A minibinder against a Spirochaetales STAS protein

A helical glutamine of the target, the sulfate transporter/antisigma-factor antagonist STAS from Spirochaetales, lies at the heart of this site, where two helices and a loop of a 73-residue minibinder meet it. All structures and binding effects described here are predicted by computation, and none is measured.

Target sequence: MTKQQQTSINDLTINLEWKGSLSIEHARGLHQDLLEAFTKHQTIYLDLSNVTDMDSSIIQLICAAIKEAPTQKKAFHLTGTLQTLLQTKLKRYGFIMKETSIAEELEKQWSMQNQGSL

Starting binder: SKEDEKRLRHVRLLKKQAIKQGKPEIAELLAKAEKLVKKIDPENREEIYRAVNRILMEVVNAGFYLGSKGFFQ

This is the structural model for those sequences.
Amino acid sequence: MTKQQQTSINDLTINLEWKGSLSIEHARGLHQDLLEAFTKHQTIYLDLSNVTDMDSSIIQLICAAIKEAPTQKKAFHLTGTLQTLLQTKLKRYGFIMKETSIAEELEKQWSMQNQGSL
Amino acid sequence: SKEDEKRLRHVRLLKKQAIKQGKPEIAELLAKAEKLVKKIDPENREEIYRAVNRILMEVVNAGFYLGSKGFFQ
């Protein structure tokens, strides 16, 4: 398997596990995985613990999923613990205002941008 | 650098999509981002990335991202 890992907890819930250095060459496949997850499940968890790096294309996909979930009356949540180098890069390049090791807090920061500036 | 090239590719694909979908305001923002990325060097990379990322976050807040409305068939 060259794709990211998926674990279906039940018919309504899936855990997506992304890993490695993710960038524009992965964006099409990851977008398709998110679309499929939203089609088949009510609750989607995305575990970022094993992601070593991500670029702007991947960040946009995650932000889009956060924004899309409520429009479909579904739940989408980030889970896991962010690696230190990823936190540092996200803050350095202006994707977050403060570093956090908790993916749920990263989700909160990105959710708030949809209602105003960060 | 390889990250700079991937950033430019992302911006160019978004701009192509915006033009194809008839979204000239988004295409203009992405043209500005593209000009910024082309000016990157080691001394200004962080500043340029921050400026480009502000544009990209504005675009996604407007509901526009790679593959939105079926761009990646």

That glutamine is Gln60. At the start, the binder's His10, on helix 1, hydrogen bonds to it and to the target's Ser56. Binder helix 3 runs past the target's Tyr93, Phe95 and Cys63, and the loop that follows reaches Ile24, Arg28 and Ala64. Substitutions are all in the binder, and each trial is compared with the current lead, initially the starting design.

Trial 1. L13V+L66E is less likely to bind, by the model. Val13 in helix 1 keeps leucine's contact with the target's Ile24, but in the loop Glu66 only grazes Ile24, where Leu66 rested against it. A carboxylate is a poor partner for that nonpolar side chain, a possible cause that this pair cannot isolate.

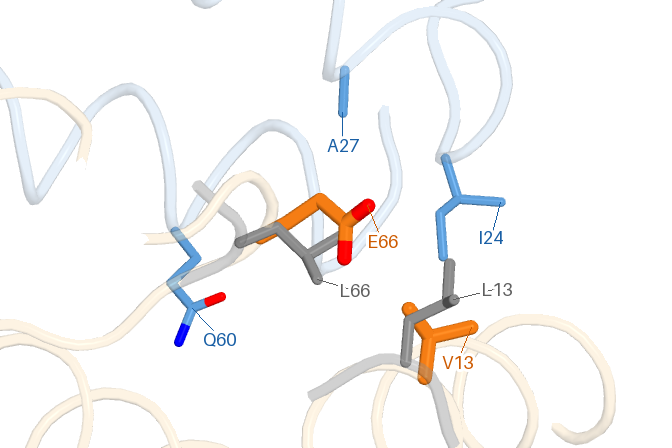
L66E and L13V beside target Ile24, Ala27 and Gln60, with old side chains gray, new ones orange and target residues blue. These views use one predicted model apiece and draw its polar contacts as dashes; the text follows the consensus of the predictions, so the two can differ.

Trial 2. F64T lowers the modelled likelihood of binding. The loop's Phe64 only brushes the target's Gln60, and threonine makes no lasting contact. The ring may help shape the loop, though the contacts do not establish this.

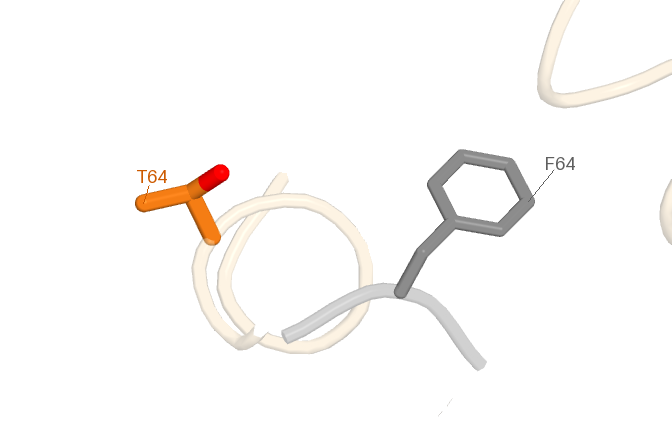
F64T, with the old binder overlaid on the new pose and no target residue near enough to draw.

Trial 3. With G63P, the model finds binding less likely. Gly63 sits in the loop, just within reach of the target's Lys67, and the proline variant cannot be placed reliably. Glycine allows backbone angles that other residues resist, and the turn out of helix 3 may need them.

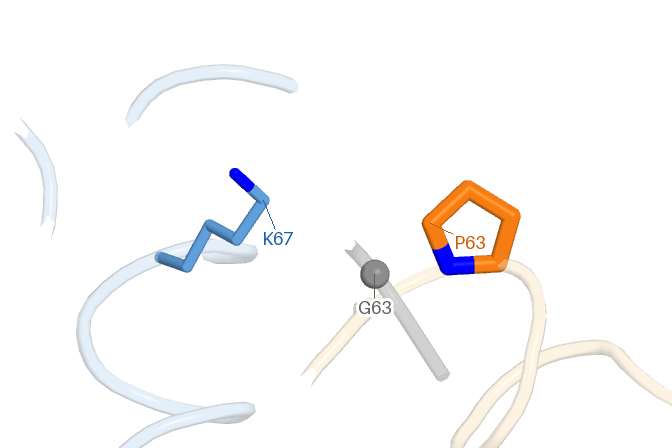
G63P overlaid on the earlier pose, near target Lys67.

Trial 4. L13F+L14R+F64I+F72V is far less likely to bind, by the model, and its placement is uncertain. It alters the binder's Leu13, against target Ile24, and Phe72, against Arg28, along with Leu14 and Phe64 at the fringe of Gln60. No single substitution can be blamed.

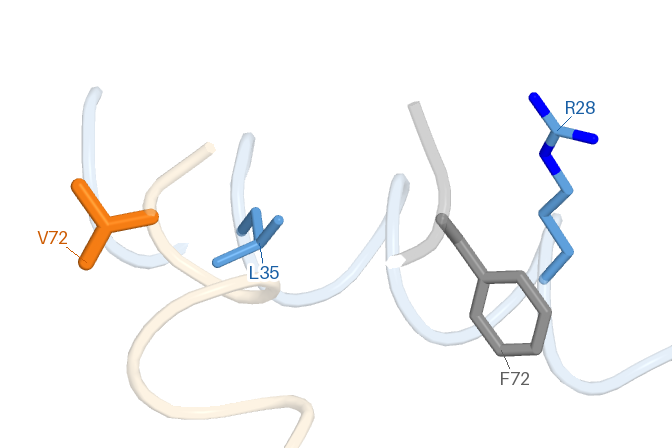
F72V overlaid on the earlier pose, with target Arg28 and Leu35.

Trial 5. G63Y makes predicted binding much less likely. Again, replacing the glycine near the target's Lys67 leaves no trustworthy pose. Since both proline and tyrosine fare poorly, this position probably needs glycine's flexibility or small size.

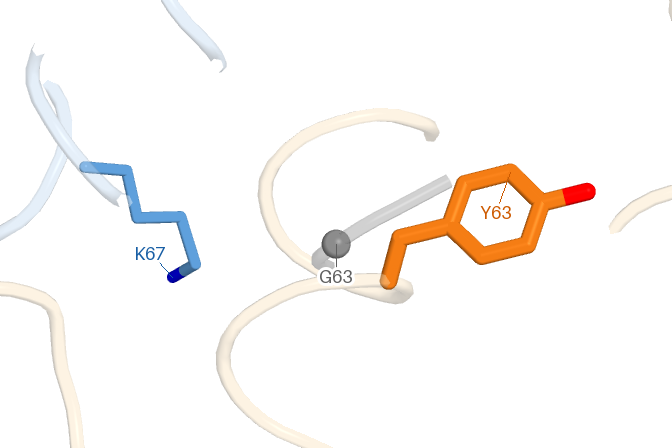
G63Y overlaid on the earlier pose, near target Lys67.

Trial 6. F71Y is more likely to bind, by the model, and becomes the current lead. Neither ring at this loop position holds a contact with the target. Next door, the binder's Phe72 gains the target's Leu35, while Arg7 stops resting against Ser56. The added hydroxyl may act indirectly, by changing how the loop lies.

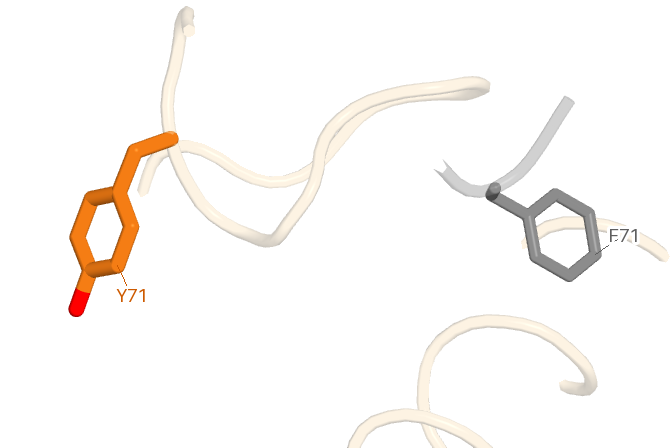
F71Y, with the old binder overlaid on the new pose and no target residue in range.

Trial 7. For H10F+L14H+E58Q+S68Y, the modelled chance of binding falls sharply, and no dependable pose emerges. His10 fits among the target's Ile24, Ser56, Ser57 and Gln60, making hydrogen bonds to Ser56 and Gln60 that phenylalanine cannot. The other three positions have little or no target contact, so H10F is the natural suspect, though it is not tested alone.

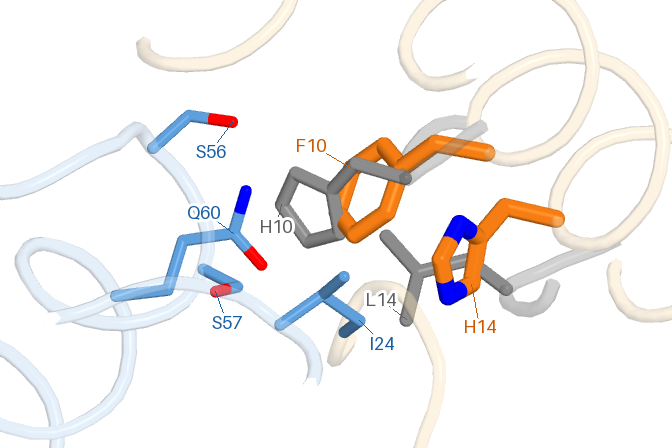
H10F and L14H with target Ile24, Ser56, Ser57 and Gln60.

Trial 8. L14F+L56M leaves the binder far less likely to bind in the model, with its position unresolved. Leu56 in helix 3 lies against the target's Gln60 and hydrogen bonds to it through its backbone, while Leu14 only skims it. Both replacements are nonpolar, so the trouble may be shape, perhaps within the binder's own core.

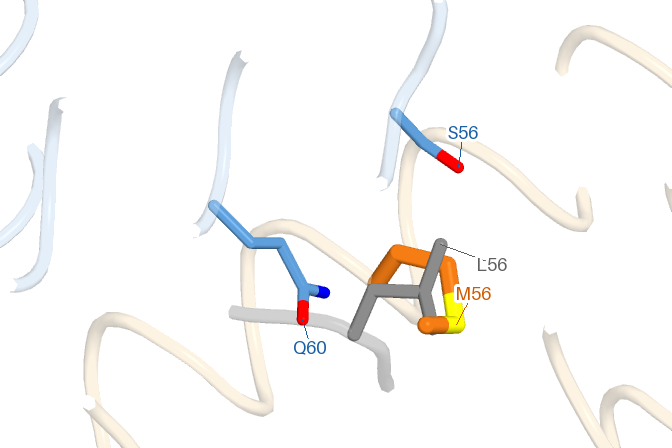
L56M with target Ser56 and Gln60.

Trial 9. R45S is less likely to bind, by the model. Neither arginine nor serine engages the target from this spot on helix 3. Elsewhere, the binder's Glu3 settles against Lys89 but also nears the like-charged Asp53, and His10 gains a hydrogen bond to the Ser57 backbone. These mixed changes do not explain the result.

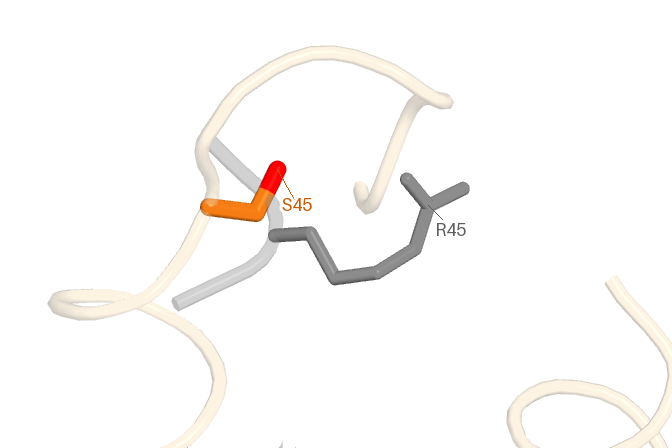
R45S, with the old binder overlaid on the new pose and no target residue nearby.

Trial 10. K6H+R7L+Y49H+L56I raises the predicted likelihood of binding, and all four are carried forward. The pose shifts. In helix 1, Lys6 has a salt bridge to the target's Asp53 but sits near the positive Lys89, whereas His6 nestles against Ser23 and Ile24. Leu7 gives up arginine's hydrogen bond to the Tyr93 backbone and its contact with Phe95. In helix 3, His49 keeps the contact with Tyr93, while Ile56 loses hold of Gln60. The binder's Glu3 and His10 gain hydrogen bonds to Tyr93 and the Ser57 backbone, respectively. Less positive charge near Lys89 may help, but the credit belongs to the set.

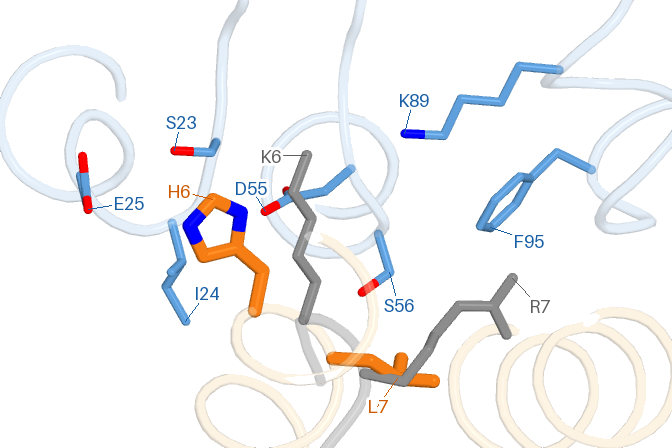
K6H and R7L with target residues including Ser23, Ile24, Ser56, Lys89 and Phe95.

Trial 11. By the model, H10Y+R50E+L66N+F72N is much less likely to bind. Tyr10 keeps histidine's neighbors but loses its hydrogen bonds to the target's Ser56 and Ser57. Glu50 still meets Tyr93 but lacks arginine's hydrogen bond to the Arg92 backbone. In the loop, Asn66 lets go of Gln60, and Asn72 of Arg28 and His31. Any of these losses could contribute.

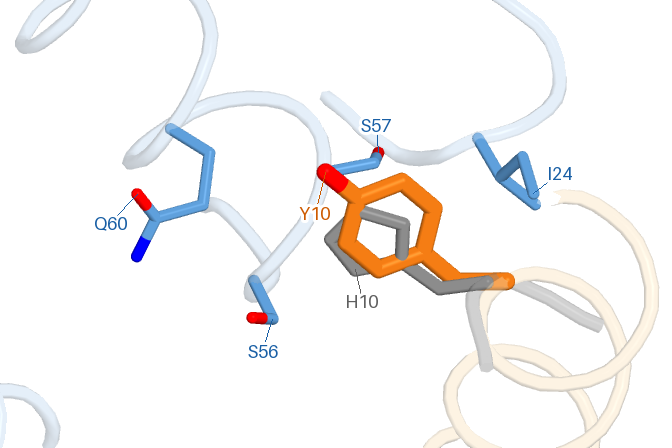
H10Y with target Ile24, Ser56, Ser57 and Gln60.

Trial 12. N53Q+L66F brings a large drop in the modelled likelihood of binding. Gln53, one methylene longer than asparagine, stays against the target's Phe95 but misses the hydrogen bond to the Tyr93 backbone. Phe66 trades leucine's backbone hydrogen bond to Gln60 for a broad patch that includes His31, Leu35, Phe38 and Ala64. The extra packing apparently does not make up for what the pair disturbs.

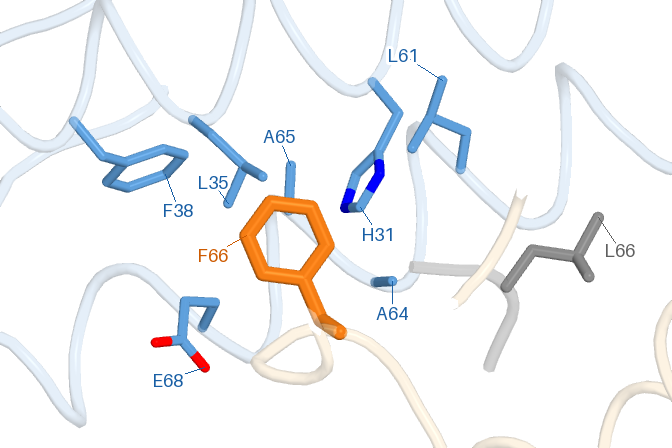
L66F near target His31, Leu35, Phe38 and Ala64, with the old binder overlaid on the new pose.

Trial 13. Y65I is about as likely to bind as the current lead, by the model, and is not kept. The loop's Tyr65 rests on the target's Ala64, whereas isoleucine only brushes Glu68. The binder's Met57 moves from Cys63 to Ile59 and Phe95, and Leu66 loses its hydrogen bond to Gln60. Gains and losses may cancel.

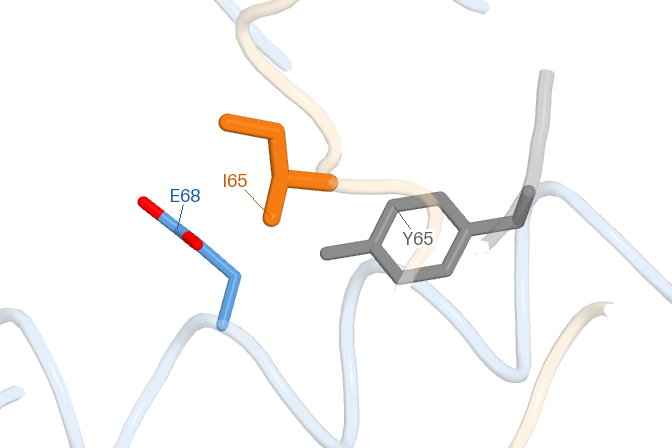
Y65I near target Glu68, with the old binder overlaid on the new pose.

Trial 14. The model rates E3G+L13S+I56Q+E58R far less likely to bind. Gly3 forfeits glutamate's salt bridge to the target's Lys89 and hydrogen bond to Tyr93, and Ser13 no longer reaches Ile24. Positions 56 and 58 stay marginal. The pose shifts, and the binder's His10 and Asn61 lose hydrogen bonds to Ser57 and Lys67. A loosened helix 1 is a plausible reading, though the four effects cannot be separated.

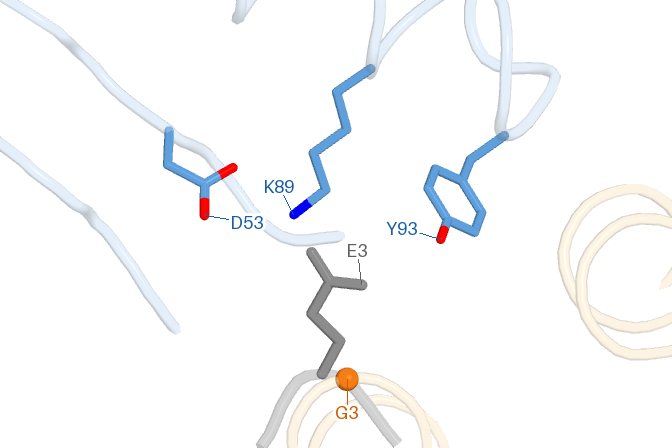
E3G with target Asp53, Lys89 and Tyr93.

Trial 15. R45S+V59L is more likely to bind, by the model, and becomes the current lead. Both sit in helix 3. Arg45 only grazes the target's Tyr93, and neither new side chain holds the target. Elsewhere, the binder's His6 gains Asp55, Met57 gains Ile59, and the Ile56 backbone hydrogen bonds to Gln60, while Glu3 loses its hydrogen bond to Tyr93. Leu59 may seat the helix better, but R45S was unfavorable alone only in an earlier design, so V59L cannot take sole credit.

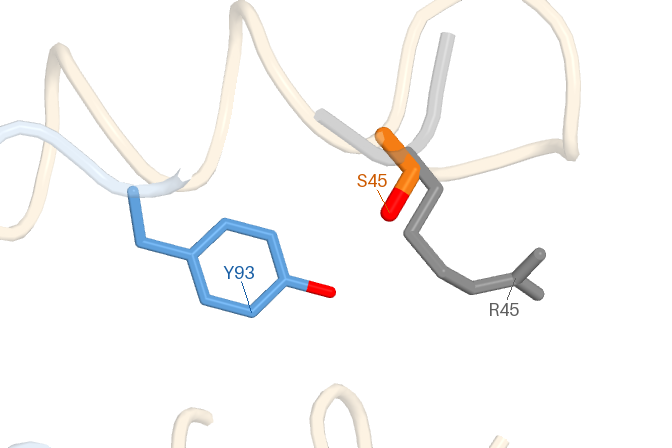
R45S with target Tyr93.

Trial 16. F72I leaves the predicted chance of binding essentially unchanged and is not adopted. The loop's Phe72 now lies against the target's Leu35, Phe38, Ala65 and Glu68, with a backbone hydrogen bond to Gln72. Ile72 keeps none of this, and the binder's Tyr71 leaves His31 and Leu35, while Glu46 and Val60 gain Tyr93 and Ala64. The end of the loop seems to matter less than its contacts suggest.

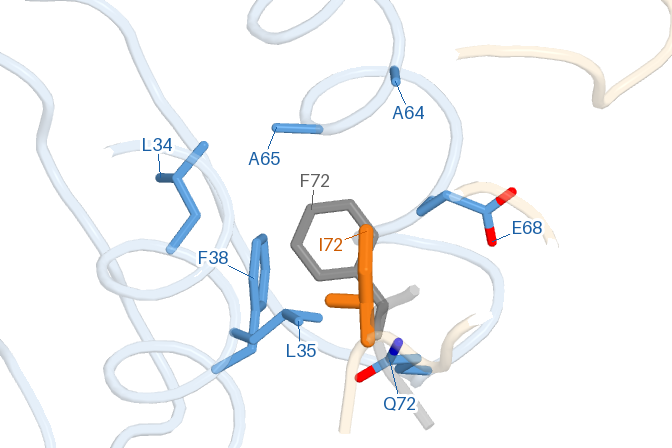
F72I with target residues including Leu35, Phe38, Ala65, Glu68 and Gln72.

The best design is that of trial 15, carrying K6H+R7L+R45S+Y49H+L56I+V59L+F71Y. By the model it is far more likely to bind than the start, and its interface is predicted with confidence.

Final binder: SKEDEHLLRHVRLLKKQAIKQGKPEIAELLAKAEKLVKKIDPENSEEIHRAVNRIIMELVNAGFYLGSKGYFQ

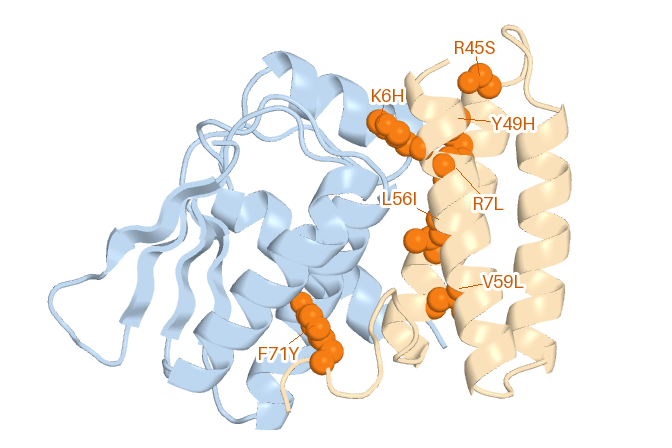
The final complex, with the target pale blue, the binder pale orange and side chains that differ from the start as orange spheres.

For this target, the predictions favor a hydrogen-bonding center with nonpolar packing around it. The binder's His10 bonds to the target's Ser56, Ser57 and Gln60, while His6, Arg9 and Leu13 cover Ile24. Along helix 3, the short amide of Asn53 and the long side chain of Arg50 reach the backbone of Tyr93 and Arg92, and Asn61 bonds near Lys67 and Asn114. Nonpolar Met57 and Val60 cover Cys63, and the backbones of Ile56 and Leu66 hold Gln60. Salt bridges at the rim join the binder's Arg9 to Glu25 and Glu46 to Arg92.

In the loop, the predictions favor glycine at 63, phenylalanine over threonine at 64 and tyrosine over phenylalanine at 71, while either 65 or 72 tolerates isoleucine. They argue against proline or a bulky ring at 63. On the weaker evidence of combined substitutions, they also argue against phenylalanine or tyrosine at 10, a longer amide at 53, and replacing Leu14 or Leu66.